A binder for this site on bacterial Endonuclease V has to cover a helical surface rich in leucine while also accommodating the glutamates, histidines, arginines and backbone groups around it. Burying hydrocarbon is generally rewarding, but burying a polar group costs energy unless a partner replaces the water it loses. All structures and binding effects described here come from computation, and none was measured in a laboratory.

The target sequence is: MVCLDVDYRQDHSCTGWVLFQDWMAAAADREGQVSLSGVAPYQPGAFYLRELPPLLHALESLPVVPTGIVIDGFCWLAPERPGLGVHLWEALGRRGWVIGVAKTPFQGHPGLPVVRGNTTKPLWVTACGVEAQWAAERVQSMHGPYRLPTLLKRVDQLARS

The starting design, a 91-residue minibinder, is: MEVRELLKELVRAIKEGKDDEEIFRKIEEIFEVLRREGNLSEEEVDYLKEVFKRFYPLLKEVSSMPPEEMFLLLIRLIRYNIKRFKRESRQ

Predicted structure:
């Protein structure tokens, strides 16, 4: 399984990746980052176009092919409205699964709420290729005493470094 | 025929709004060249055609993407899915 997170710079993107096998792991099995030259222009109504190339580049660069992918964002933006996660899953031939973990709600509040740590502000979990309830339970179980699981914080730090 | 040139032609056909039949025919041509030149097995060809068929509606909706970026996206799609197929077939 892998966590991915993309950070955009003026002339390139940097994607962090964290491999893990145990949902409750306190540290990555393996981790790293990769850069991709060029940043796609922002396209209104198609913002996922900007993130899909860096994610595919990072997946190609991994030492293994992951069984599942955790991203920052949404699989579904609404019932039957694909988000970044569904588009990624389709690009992978609908094999394996994608879980989207969003820190900020989207209009209509898609996904299942996951409340962690000392806050009532939930993470929003969507999924494709697995049941949303299963995905929410896995994210709930992830290591760490804070709202954001340890491995998701780590992948964000790798993308920004 | 060079696969990279055929991929450029596919990108052009998508951006020109060619119908699904013409797009799928171009996809078939690309993967037949890959099979013929020894780059892909019959099973890998069938797998990638399936992936492209499922992914094509996204490309059609976002034809405003610059041609260079669409081309690179297709290259990455091919590379990753070949790696994934080979992993799954080793069992």
């Amino acid at each position: 399984m892998v966590c991915l997170d993309v950070d955009y710079r003026q002339d390139h993107s940097c994607t962090g990746w964290v491999l893990f096998q145990d949902w409750m792991a306190a540290a990555a099995d393996r981790e790293g980052q990769v850069s991709l030259s060029g940043v796609a222009p922002y396209q209104p109504g198609a913002f996922y176009l900007r993130e899909l190339p860096p994610l595919l580049h990072a997946l190609e660069s991994l030492p293994v092919v992951p069984t599942g992918i955790v991203i920052d964002g949404f699989c579904w933006l609404a019932p039957e409205r694909p988000g970044l996660g569904v588009h990624l899953w389709e690009a992978l031939g609908r094999r394996g699964w994608v879980i989207g973990v969003a820190k900020t709600p989207f209009q209509g509040h898609p996904g299942l709420p996951v409340v962690r740590g000392n806050t009532t502000k939930p993470l929003w979990v969507t999924a494709c290729g697995v049941e949303a309830q299963w995905a929410a339970e896995r994210v709930q179980s992830m290591h760490g005493p804070y709202r954001l699981p340890t491995l998701l914080k780590r992948v964000d730090q790798l993308a920004r470094s | 025929m060079e696969v990279r040139e055929l991929l450029k032609e596919l990108v052009r056909a998508i951006k020109e709004g060619k119908d699904d039949e013409e797009i799928f025919r171009k996809i078939e041509e690309i993967f037949e060249v890959l099979r013929r030149e020894g780059n892909l097995s019959e099973e890998e060809v069938d797998y990638l055609k399936e992936v492209f068929k499922r992914f094509y509606p996204l490309l059609k909706e976002v034809s405003s993407m610059p041609p260079e970026e669409m081309f690179l996206l297709l290259i990455r799609l091919i590379r990753y899915n070949i790696k994934r197929f080979k992993r799954e077939s080793r069992q």

The binder presents mainly its third and fourth helices. Helix 3 runs past the target's Leu52, His87 and Ala91 and the loop from Gly93 to Arg95, while helix 4 reaches from Pro53 and His57 toward Glu60, Leu92 and Val65. Every change is in the binder, and each mutant is built on and compared with the running best, initially the starting design.

In the presence of R76I/N81M, predicted binding to the target is diminished. Both positions are in helix 4, where Arg76 lies against the target's Leu36 and His57, and Asn81 hydrogen-bonds to the backbone of its Ala91. Two nonpolar replacements give up that polar chemistry, but the mutant has no reliable pose, and their effects cannot be separated. The starting design remains the running best.

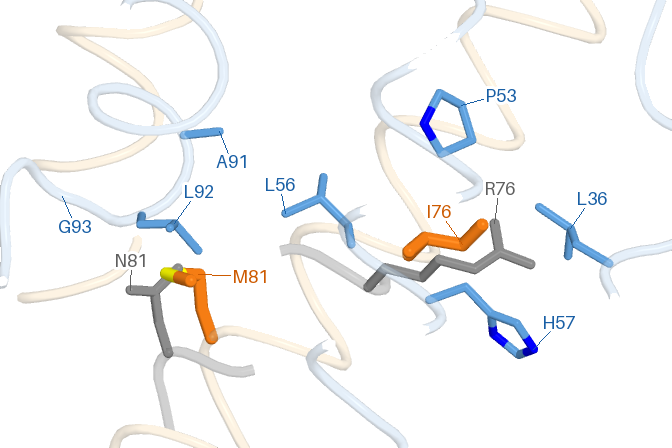
R76I/N81M near target Leu36, His57 and Ala91, with old side chains in gray, new ones in orange and target residues in blue. The close-ups each come from a single predicted structure, whose polar contacts are dashed; the text goes by what most predictions agree on, which may be fewer bonds.

For F55M, the computed effect on binding is strongly favorable. Phe55, in helix 3, touches target Leu52 and Ala91, whereas methionine touches Glu90 and Ala91. The binder's Leu58 now reaches Leu52, its Pro57 meets Glu90, and its Arg54 is relieved of a close like-charge approach to target Arg94, although Ser64 loses a hydrogen bond to target Gln43. A flexible chain probably lets the helix settle better than a rigid ring does. F55M is carried forward.

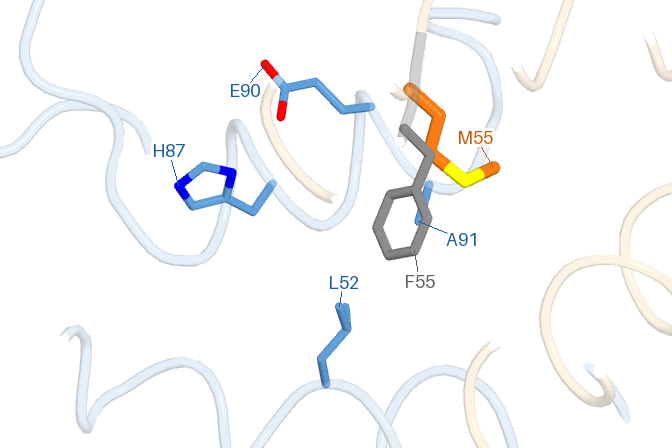
F55M beside target Leu52, His87, Glu90 and Ala91.

In the V51T/L72Y mutant, recognition of the target is predicted to be better. Threonine is about the size of valine and keeps this helix 3 position against target Gly93, while its hydroxyl allows a new hydrogen bond to Arg95. The backbone of binder Arg54 also bonds to target Arg94, though binder Glu88 loses its salt bridge to Arg95. Position 72, in helix 4, has no consistent contact before or after. Thr51 is thus the likelier contributor, but it is not tested alone, and both changes are kept.

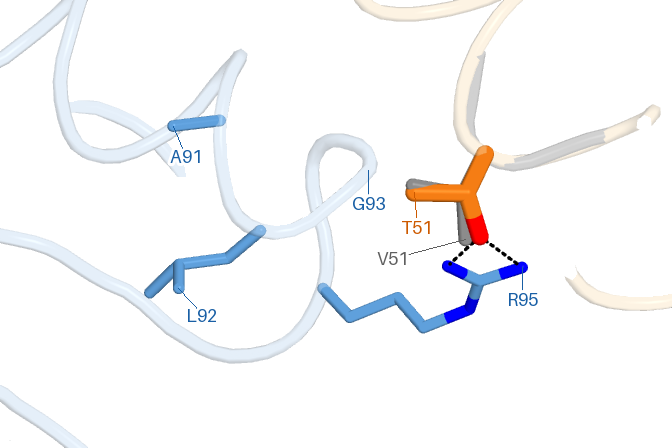
V51T beside target Ala91, Leu92, Gly93 and Arg95.

With the running best as the baseline, K83F lowers predicted affinity. Lys83, in helix 4, hydrogen-bonds to the backbone of target Glu60. Phenylalanine has no donor and only grazes Leu59, Glu60 and Leu62, so it seems to surrender a specific bond for very little buried surface. Lysine stays.

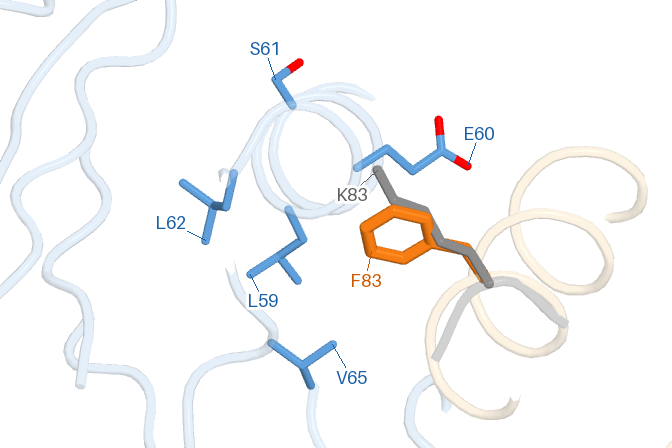
K83F beside target Leu59, Glu60 and Leu62.

With E43R/L58A present, modelled binding is greatly diminished. Both sit in helix 3. Glu43 has no regular partner on the target, but Leu58 rests on target Leu52, His87 and Ala91, and its backbone bonds to Glu90. Alanine would leave much of that space empty, a plausible reason why no dependable pose emerges, though the charge reversal at 43 may contribute. Neither change is kept.

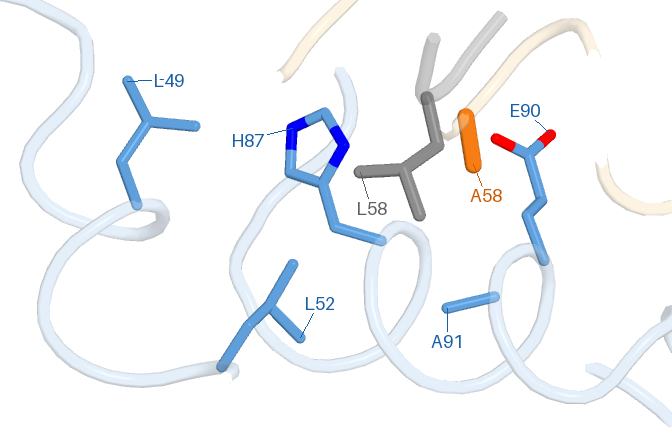
L58A near target Leu52, His87, Glu90 and Ala91.

The predicted effect of R76H is strongly unfavorable. In the running best, Arg76 stretches across target Leu36, Pro53 and Leu56, hydrogen-bonds to His57 and forms a salt bridge with Glu60. Histidine, shorter and mostly uncharged, keeps only Leu36 and Pro53. The binder's Tyr72 and Leu73 pick up contacts with Pro53, but these apparently cannot replace the lost reach and charge. Arginine stays.

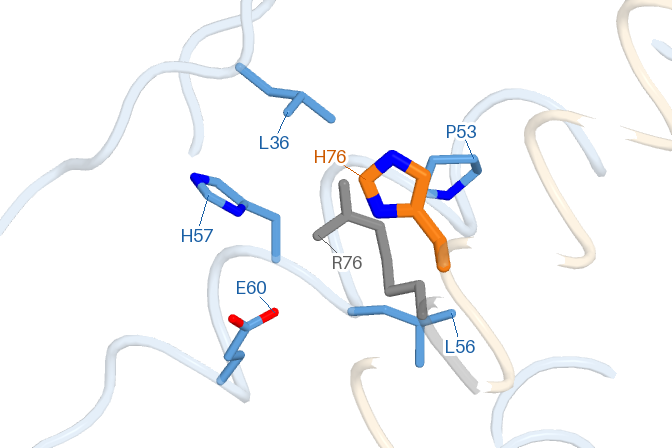
R76H beside target Leu36, Pro53, Leu56, His57 and Glu60.

In the L77M mutant, computed recognition is much poorer. Leu77, in helix 4, touches both Leu56 and Ala91, which belong to different target helices. Methionine keeps only Ala91, and the binder's Met55 and Leu58 lose their contacts with target Glu90. The swap preserves hydrophobicity, so shape is the likely issue, with branched leucine fitting where a straight chain does not. The change is dropped.

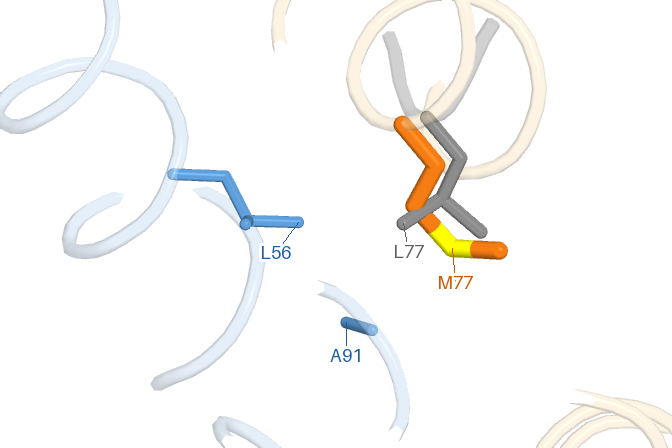
L77M beside target Leu56 and Ala91.

Relative to the running best, R76N/R84Y sharply lowers predicted affinity. Asn76 just brushes target Pro53, with none of arginine's bonds to His57 and Glu60. Farther along helix 4, Tyr84 preserves Arg84's contacts with target Val65 and Arg95 but not its hydrogen bond to the Arg95 backbone. Binder Arg54 also loses its bonds to that loop. Given the histidine result, losing Arg76 could explain much of the decline, but the pair does not isolate it. Both are set aside.

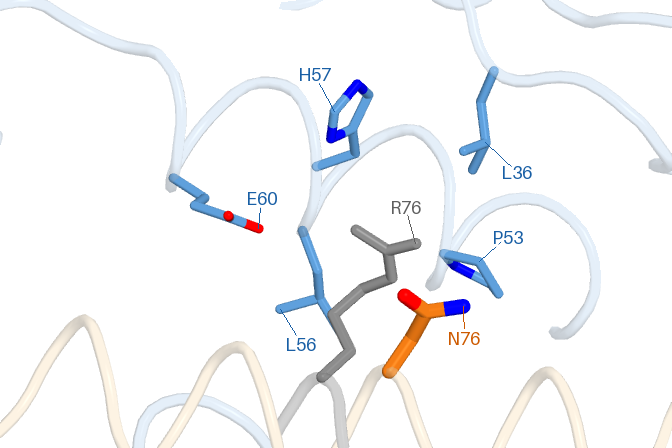
R76N near target Pro53, Leu56, His57 and Glu60.

In the presence of Y47F, binding appears much weaker in the model. Either ring at this helix 3 position lies against target Arg95, and only a hydroxyl is removed. Yet binder Thr51 loses its hydrogen bond to Arg95, while binder Arg54 loses its backbone bond to target Arg94 and comes close to that residue's positive charge. The hydroxyl may help organize this polar corner, although its own contacts do not show how. Tyrosine stays.

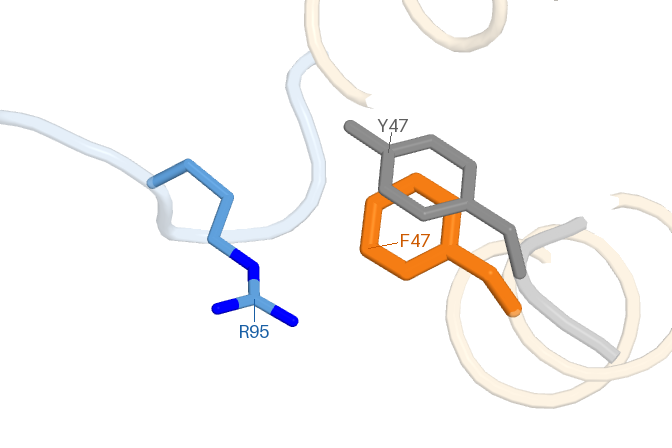
Y47F beside target Arg95.

For N81Y, the computed effect is heavily unfavorable. Asn81's small amide hydrogen-bonds to the backbone of target Ala91, and with tyrosine no trustworthy pose is found. A large ring probably cannot fit so close to the target's main chain or reproduce that bond. The earlier mutant with methionine here also lacked a pose, which is consistent with this reading. Asn81 is retained.

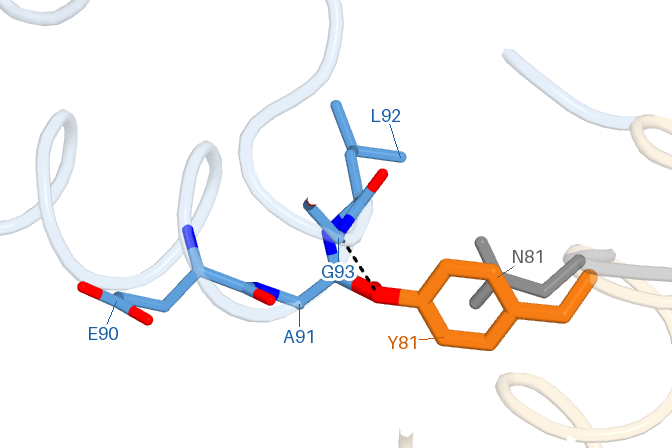
N81Y near target Glu90, Ala91, Leu92 and Gly93.

In the L58S/R76T mutant, predicted recognition is far poorer. Small hydroxyl-bearing side chains replace both the leucine that covers target Leu52, His87 and Ala91 and the arginine that reaches His57 and Glu60. No credible pose remains. Each helix presumably loses an anchor, though the blame cannot be divided, and the running best is unchanged.

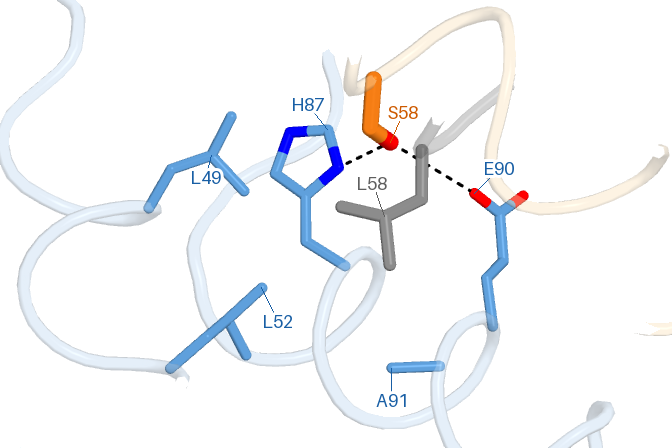
L58S near target Leu52, His87, Glu90 and Ala91.

Against the same baseline, E69I/Y80S greatly lowers computed affinity. In helix 4, Glu69 touches target Ala40, and Tyr80 covers Leu59, Glu60 and Leu92. The mutant cannot be placed with confidence. Serine is likely too small and polar to cover two leucines, but an effect of Ile69 cannot be excluded. Neither change goes forward.

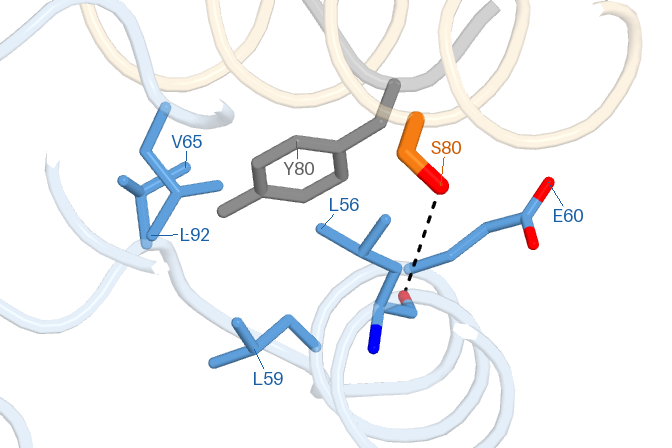
Y80S near target Leu59, Glu60 and Leu92.

With Y80L/R84Y in place, predicted binding is enhanced. Leu80 keeps tyrosine's contacts with target Leu59, Glu60 and Leu92 using less bulk. Tyr84, one helical turn away, stays on Val65 and trades arginine's contacts with target Arg95 for one with Leu92. The smaller residue at 80 may make room for the ring at 84, letting both cover this nonpolar patch. R84Y previously appeared in a much poorer mutant, a reminder that a pair's result need not describe each member. Both changes join the running best.

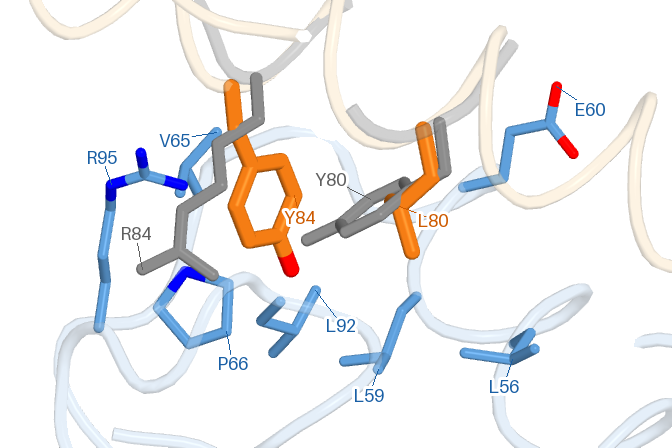
Y80L/R84Y beside target Leu59, Glu60, Val65, Leu92 and Arg95.

The modelled effect of P57Y is strongly unfavorable. Pro57, in helix 3, rests against target Glu90, whereas tyrosine finds no lasting contact. The binder shifts, separating its Tyr47 and Thr51 from target Arg95 and Thr51 from Gly93, while its Leu73 gains contacts with target Pro53 and Leu56. Proline usually disrupts a helix, but here it may impose a local shape that suits the target. It is retained.

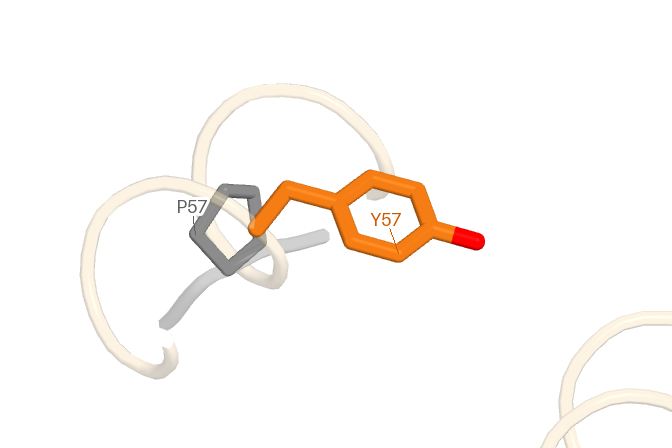
P57Y, with the old binder laid onto the new pose and no target residue near enough to draw.

In the S64E/K83F mutant, recognition is predicted to be poorer. Position 64, in the loop between the two binder helices, holds no steady contact as either residue. Lys83 now bonds to the backbone of both Glu60 and Leu62 on the target, and phenylalanine merely leans on Glu60. This echoes K83F alone and suggests that the missing donor is again the cost. The pair is dropped.

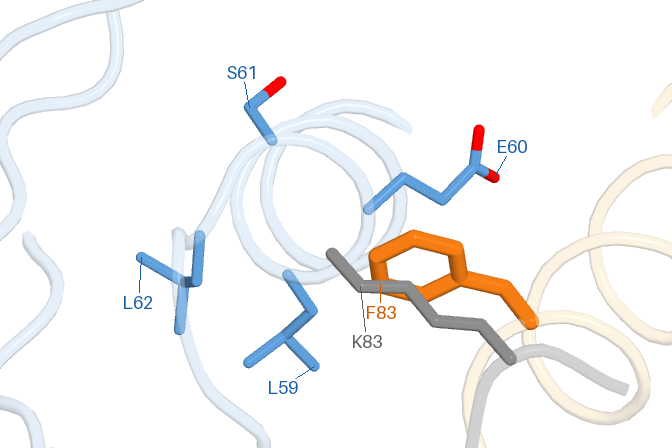
K83F beside target Leu59, Glu60, Ser61 and Leu62.

Compared with the running best, S64E/L80Y lowers predicted affinity by a large margin. Leu80's contacts with target Leu59, Glu60 and Leu92 give way to a model with no reliable pose. Tyrosine fitted here alongside Arg84, so crowding against the binder's Tyr84 is a reasonable suspicion. Glu64 allowed a pose in the previous mutant, but its share remains unknown. Neither change is adopted.

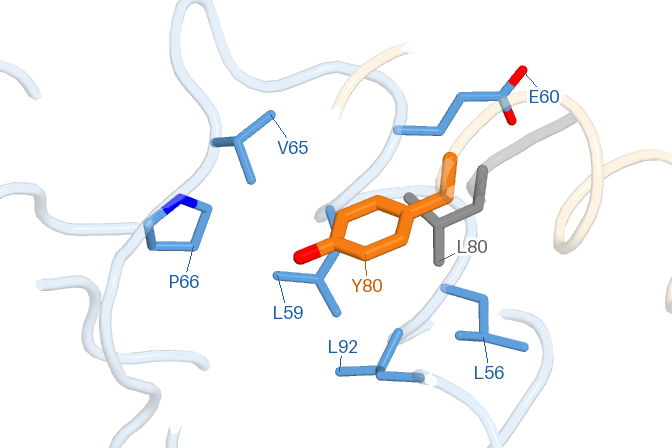
L80Y near target Leu59, Glu60, Val65 and Leu92.

In the presence of V62A/L77V, computed binding is diminished. In helix 3, Ala62 settles against target Leu49, which valine only skims. Val77, however, scarcely reaches target Leu56 and Ala91, both well contacted by leucine. The binder's Thr51 and Arg54 also lose hydrogen bonds to target Arg95 and Gly93, respectively. The shortened side chain at 77 is the likelier cause, though it is not isolated, and neither change is kept.

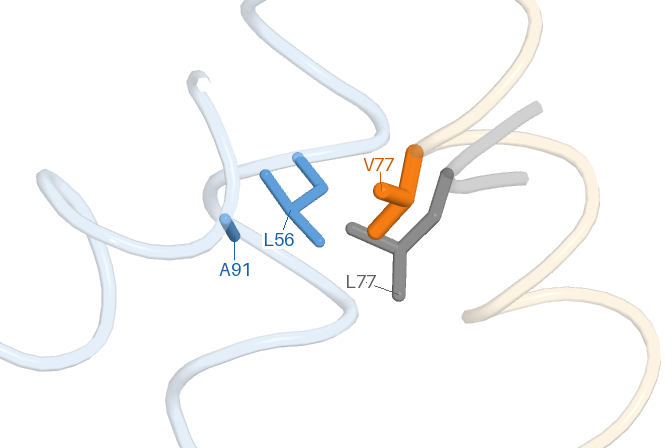
L77V beside target Leu56 and Ala91.

The best design overall carries V51T, F55M, L72Y, Y80L and R84Y. It is predicted to bind far better than the starting design, and its interface is modelled with confidence.

Its sequence is: MEVRELLKELVRAIKEGKDDEEIFRKIEEIFEVLRREGNLSEEEVDYLKETFKRMYPLLKEVSSMPPEEMFYLLIRLIRLNIKYFKRESRQ

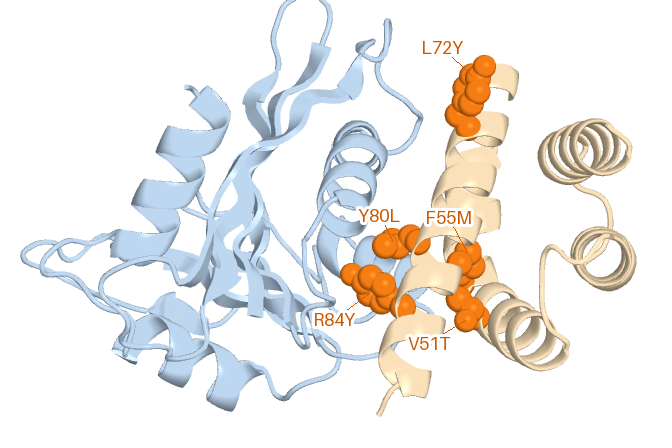
The whole final complex, with the target in pale blue, the binder in pale orange and side chains that differ from the start as orange spheres.

For this target, the predictions favor nonpolar side chains of well-matched shape in the center. These are flexible methionine at binder position 55 and leucines at 58 and 77, all gathered around target Ala91. Beside them, leucine at 80 paired with tyrosine at 84 covers the target's Leu59, Val65 and Leu92.

Around that center, the predictions favor polar groups of the right length: Arg76 reaching target His57 and Glu60, and Asn81 and Lys83 bonding to the target's backbone. Binder Tyr47, Thr51 and Arg54 engage the loop from target Gly93 to Arg95, while Pro57 seems to help position helix 3.

The predictions argue against shortening Arg76, placing aromatic rings at 55, 57, 81 or 83, exchanging Leu77 for methionine, or removing the hydroxyl of Tyr47. Less certainly, because the evidence comes from paired changes, they also discourage very small residues at 58 or 80, valine at 77, and tyrosines at 80 and 84 together.